A tryptophan on a helix of the target, a DUF2508 family protein from Holdemanella, lies at the center of the modelled binding site, among aliphatic side chains, tyrosines and charged residues. A 67-residue minibinder lays two helices across this surface. Every structure and outcome here comes from computational prediction, with nothing measured in a lab.

The target sequence is: MTEDRAVELINEWLNLAKDVGDMNLNRMEYDEERYNYAMDRMNVIRQKIYEYHGQLFSEAKDINSKIIDSCKKKHGSAAM

The binder starts as: MSEEEKELSPEEEEELLIKEMKQDFEVMFELAEKLGRLNIELFREAFVNNFGEEGFEEFMEEILKKR

Folding the sequences together gives this model.
Amino acid sequence: MTEDRAVELINEWLNLAKDVGDMNLNRMEYDEERYNYAMDRMNVIRQKIYEYHGQLFSEAKDINSKIIDSCKKKHGSAAM
Amino acid sequence: MSEEEKELSPEEEEELLIKEMKQDFEVMFELAEKLGRLNIELFREAFVNNFGEEGFEEFMEEILKKR
């Protein structure tokens, strides 16, 4: 993936996130199909961006997932 | 211990979505900044629409502390 494409995807993700936030603030106008489409598209973009970010930062992505799991263990029960 | 998968109340589901979205914002910020092409105005608007202006100020303070 090129830098130009990554920037396009980030900006698309941000626009979708803005729309999702707007729907959450205006709940009476919530359109479930539009909301689910936006969330699904954001998830697709997330996967591509996390993969590209991982290529640039090698181990950062994998560490983030493990940090989340480790935090749950520390706060939920004893860290094993 | 367990059980986030076992039982997701509406409140727990919302908390997970909020946590995931904040992490996503951090990753998007970090990558766009590394590429030198962060659109801070768009980023701020998207973040504020989801978490408010105080949330954005806190997010930016945390990011700057990590540097």
């Amino acid at each position: 993936m090129t830098e130009d494409r990554a920037v396009e995807l980030i900006n698309e993700w941000l626009n979708l996130a803005k729309d999702v936030g707007d729907m959450n603030l205006n709940r009476m106008e919530y359109d479930e199909e539009r909301y689910n489409y936006a969330m699904d598209r954001m998830n697709v973009i997330r996967q591509k961006i996390y993969e590209y970010h991982g290529q640039l930062f090698s181990e950062a992505k994998d560490i983030n997932s493990k940090i989340i799991d480790s935090c749950k263990k520390k706060h939920g029960s004893a860290a094993m | 211990m367990s059980e986030e998968e076992k039982e997701l109340s509406p409140e727990e589901e919302e908390e997970l979505l909020i946590k995931e979205m904040k992490q996503d914002f951090e990753v998007m910020f970090e990558l766009a900044e590394k590429l030198g092409r962060l659109n801070i105005e768009l980023f701020r608007e998207a973040f504020v629409n989801n978490f408010g202006e105080e949330g954005f100020e806190e997010f930016m303070e945390e990011i700057l502390k990590k540097r």

If you try M28W in the binder's first helix, what would you expect for binding? A predicted decline. M28 rests against target I10, W13 and I49. Tryptophan adds target R46 and Y50, but the binder loses hydrogen bonds to target Y50 and H53, suggesting that the bulky ring unsettles its neighbors.

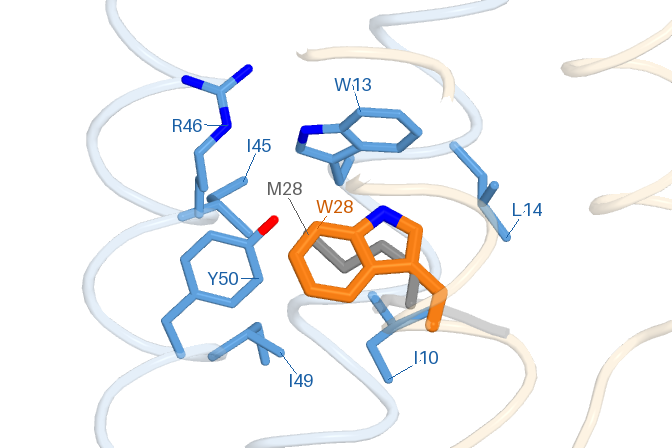
M28W beside target I10, W13, R46, I49 and Y50, with the old side chain gray, the new one orange and target residues blue. Each close-up shows one of several predicted models, with close polar atoms joined by dashes; the text counts only contacts that most of the models share.

What happens to affinity when Q23L and N50Y are introduced, one in each helix? Predicted affinity holds steady, and neither is kept. Leucine trades a hydrogen bond to target Y50 for nonpolar contact. Tyrosine settles against target A17 and G21, while binder E45 loses its salt bridge to target K18, so gains and losses may cancel.

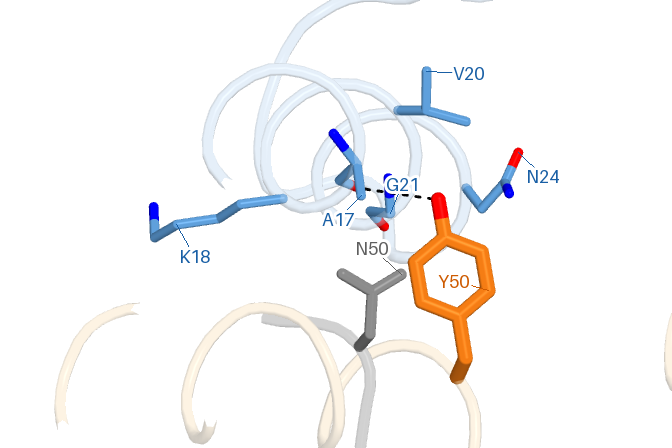
N50Y with target A17, K18 and G21.

Is binding lost, preserved or gained with K34F in the first helix? It is preserved in the prediction, and the starting design stays. Both side chains lie against target L56 and F57, where lysine's hydrocarbon stem may already supply enough nonpolar surface.

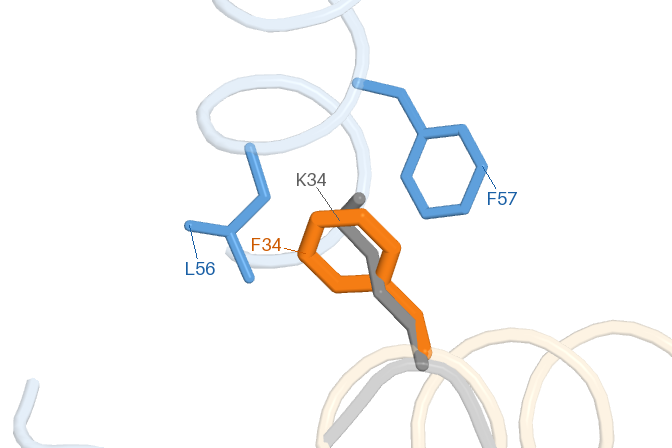
K34F beside target L56 and F57.

Does Q23L alone do anything to binding? Not really, the prediction is neutral, and it is set aside. The binder shifts, and position 23 exchanges its hydrogen bond to target Y50 for contact with target E59, A60 and I63. New contacts need not mean a better design.

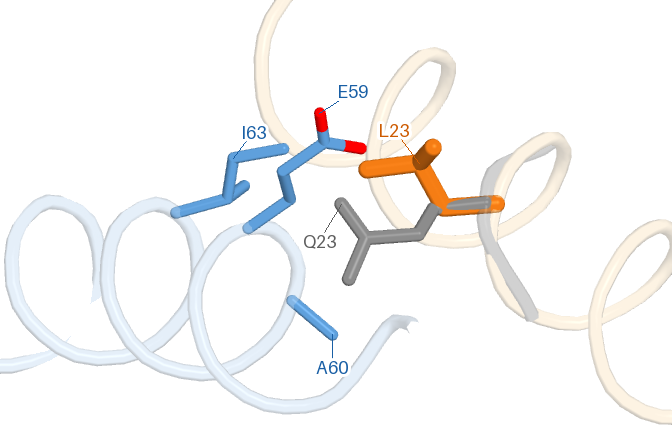
Q23L near target E59, A60 and I63, with the old binder laid onto the new pose.

If the second helix acquires A46E, which way would binding move? Downward, according to the prediction. Glutamate meets target L14 and K18 as alanine does, but forms no salt bridge with the lysine. The binder moves and its E20 separates from target R46, so a long, charged side chain may fit poorly here.

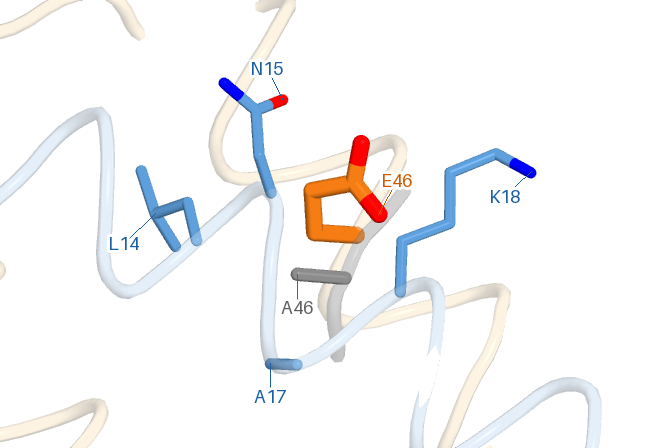
A46E with target L14 and K18.

What would you anticipate from L17F in the first helix? A predicted improvement, making this mutant the best design so far. Leucine has no consistent target contact, whereas phenylalanine reaches target M39, I67 and C71. Binder M21 also gains contact with target W13 and M42. The larger ring probably extends the hydrophobic interface, and it is carried forward.

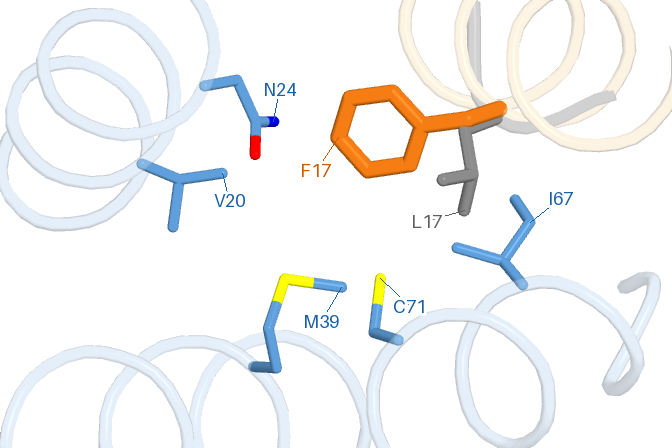
L17F near target M39, I67 and C71, with the old binder superimposed on the new pose.

How does affinity respond to A32F in the first helix? Predicted affinity falls. Alanine touches target I10, and phenylalanine adds target V7 and L14. No contact is lost to explain the decline, though the ring may be too large for this spot.

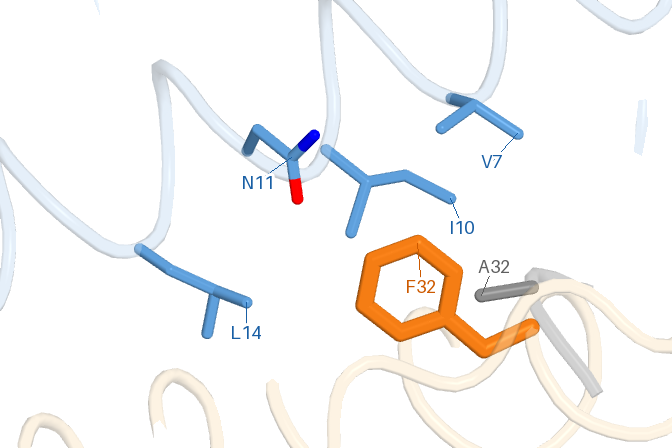
A32F beside target V7, I10 and L14.

Is binding lost or retained with E7K in a loop and M28F in the first helix? Predicted binding declines. E7K removes a salt bridge to target K73. F28 keeps methionine's partners and adds target Y50, but binder Q23 and D24 each lose an interaction with that tyrosine. Either substitution could be responsible.

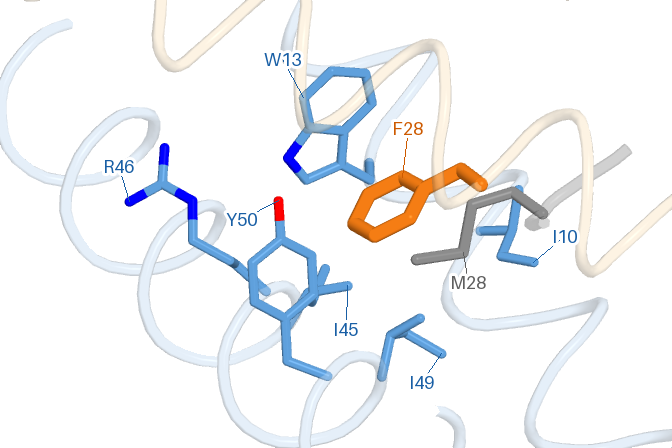
M28F among target I10, W13, R46, I49 and Y50.

Do L16E and E26R, both in the first helix, affect binding at all? Yes, they are predicted to weaken it. L16 only grazes target N64 and I67, as E26 does target K61, and neither replacement holds a contact. Binder E20 and Q23 also disengage from target R46 and Y50, respectively, so the harm may be indirect.

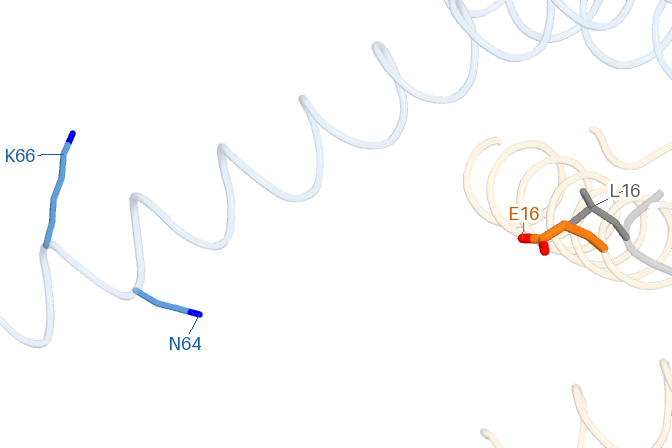
L16E near target N64 and K66.

Suppose the best design so far acquires M28R and L31F in its first helix: where does binding go? Sharply downward, in the prediction. R28 loses methionine's contacts with target I10 and I49 and puts a positive charge beside target R46, which loses its salt bridge to binder E20. F31 adds target H53 and L56 to leucine's contacts. Charge in a largely nonpolar pocket is a plausible cause, though the arginine is not tested alone.

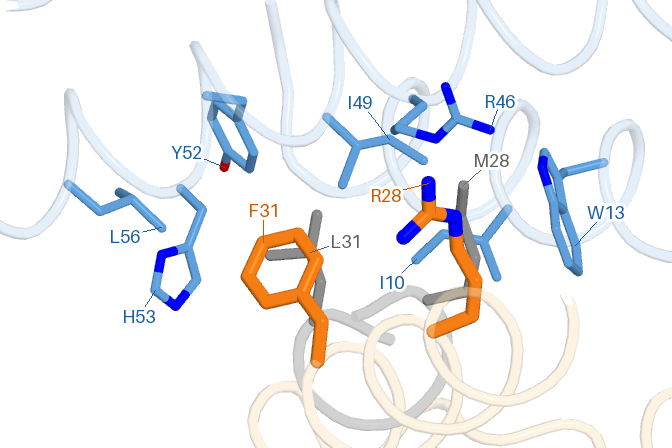
M28R and L31F with target I10, W13, R46, I49, Y52 and H53.

If you try A32I in the first helix, what outcome would you expect? A decline in predicted binding. Isoleucine touches only target I10, as alanine does, while the binder loses interactions with target R46 and Y50. Together with A32F, this suggests that position 32 needs to stay small.

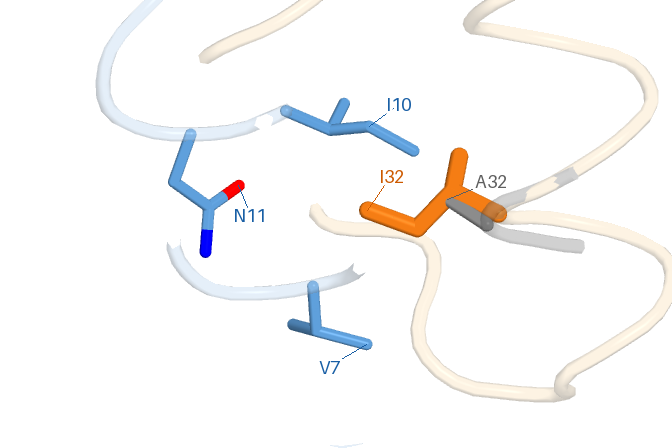
A32I beside target V7, I10 and N11.

What happens to affinity when E20S and F25Q enter the first helix? Predicted affinity falls steeply. Serine gives up glutamate's salt bridge to target R46 and its contacts with target N64 and I67. Glutamine still touches target W13 but loses target L14. Polar and hydrophobic contacts disappear together, so their shares cannot be separated.

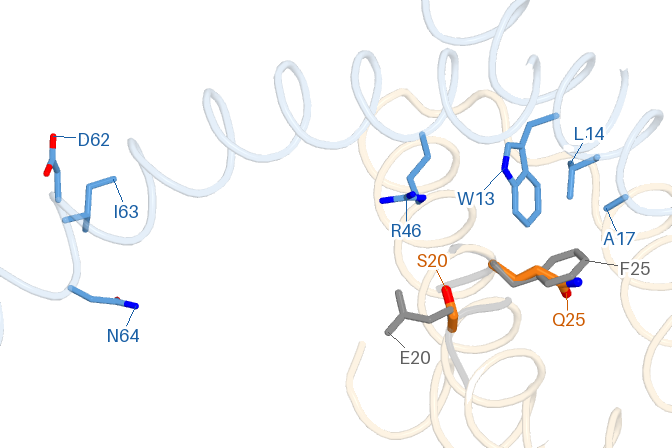
E20S and F25Q with target W13, L14, R46 and N64.

Is binding lost, kept or gained with D24I in the first helix and L42A in the second? Some is lost, by prediction. Isoleucine stays against target W13 and R46 but cannot reproduce aspartate's salt bridge to that arginine, and hydrogen bonding to target Y50 disappears. Alanine only brushes target L14, where leucine spans target N11, L14 and N15. Both changes may contribute.

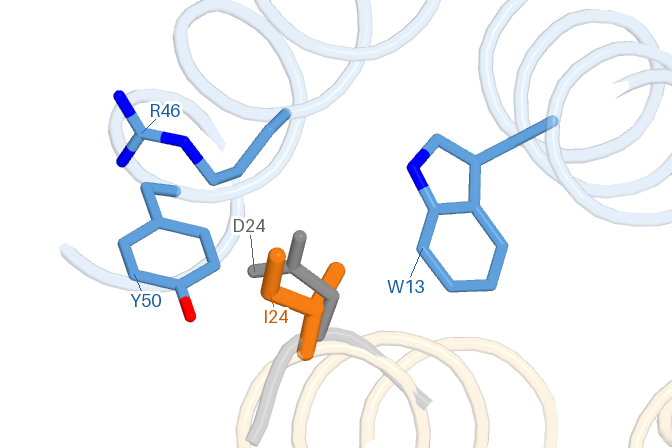
D24I beside target W13, R46 and Y50.

Do M1S at the binder's N terminus and N49R in its second helix do anything to binding? Yes, they are predicted to strengthen it, and both join L17F in the best design so far. Arginine replaces asparagine's hydrogen bond to target D22 with a salt bridge and keeps contact with target K18 and R27, despite their positive charges. Position 1 has no lasting contact either way, so N49R is the likelier contributor, but no mutant isolates it.

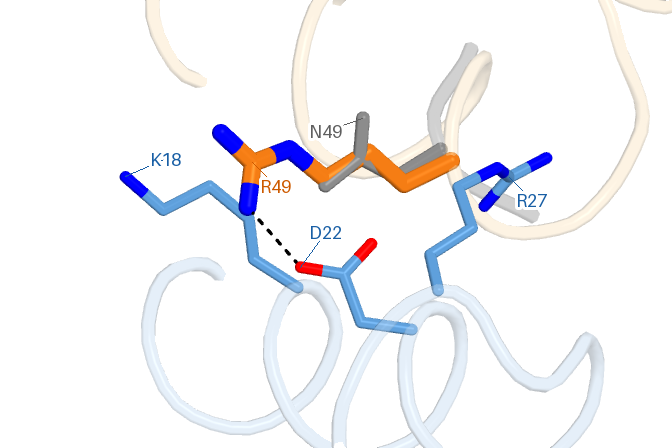
N49R with target K18, D22 and R27.

If the best design so far acquires F25L in its first helix, which way would binding move? The prediction points downward. Leucine retains target W13 but loses target L14, which also parts from binder F43. Phenylalanine seems to bridge the two target residues in a way that neither leucine nor glutamine does.

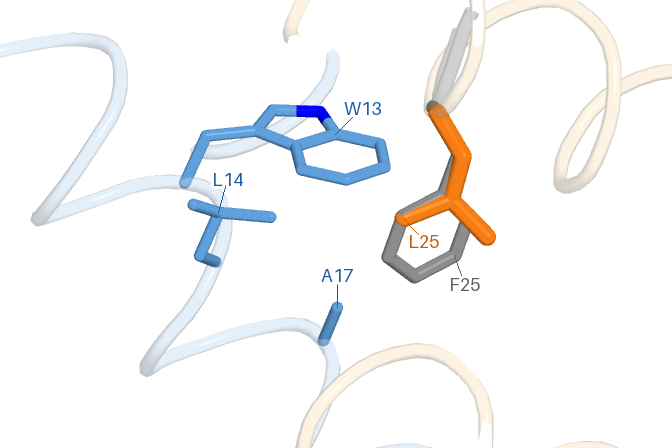
F25L beside target W13, L14 and A17.

What would you anticipate from F17T in the first helix? A predicted decline. The small, polar threonine loses the ring's contacts with target I67 and C71, and binder M21 leaves target W13 and M42. This mirrors L17F and supports the idea that this patch takes a large hydrophobic side chain to reach.

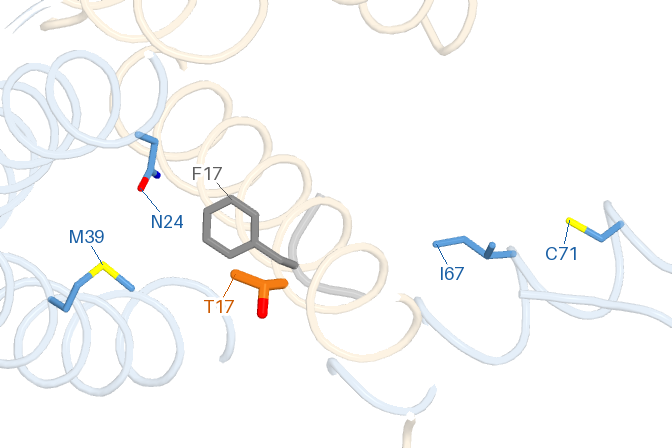
F17T near target M39, I67 and C71.

What happens to affinity when L31F is introduced alone? Predicted affinity falls. Phenylalanine keeps leucine's contacts with target I10, I49 and Y52 and adds target H53, but binder V27 and E30 lose their hold on that histidine. The ring may be displacing its neighbors on the first helix.

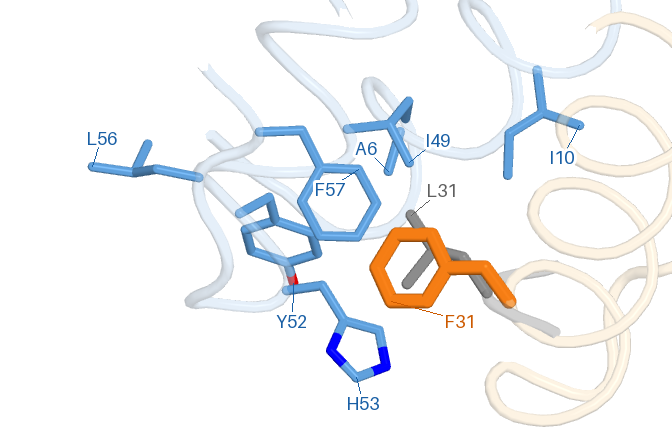
L31F among target I10, I49, Y52 and H53.

The best design overall carries M1S, L17F and N49R. It is predicted to bind better than the starting design, and its interface is modelled with confidence.

Its sequence is: SSEEEKELSPEEEEELFIKEMKQDFEVMFELAEKLGRLNIELFREAFVRNFGEEGFEEFMEEILKKR

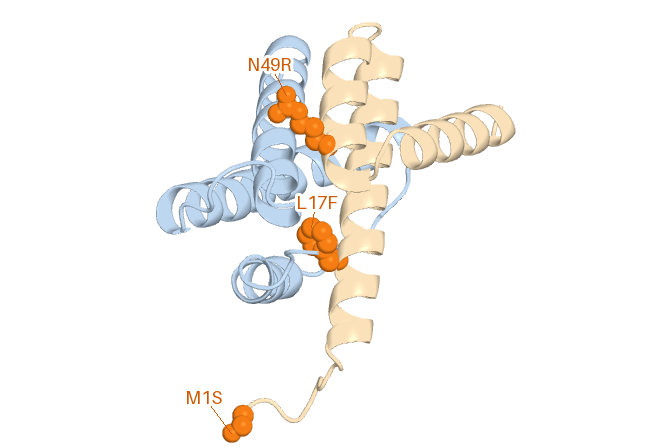
The whole final complex, with the target pale blue, the binder pale orange and the side chains changed by M1S, L17F and N49R as orange spheres.

Against this target, the predictions favor a first helix with a closely fitted hydrophobic face. Phenylalanine suits position 17, reaching target I67 and C71, and position 25, spanning target W13 and L14. Around target I10, the preference is for a flexible methionine at 28, leucine at 31 and a small alanine at 32.

They also favor complementary charges: acidic binder E20 and D24 facing target R46, and probably arginine at 49 facing target D22. On the second helix, nonpolar binder L42, F43 and A46 cover target L14. Positions 23 and 34 tolerate the hydrophobic replacements tried, with no clear gain.

The predictions discourage extra bulk at 28, 31 and 32, smaller side chains at 17 and 25, and glutamate at 46. On the less certain evidence of paired substitutions, they also argue against a positive charge at 28 and against removing the acids at 20 and 24. A larger side chain appears to help where it reaches unused target surface, and often to hurt where the fit is already close.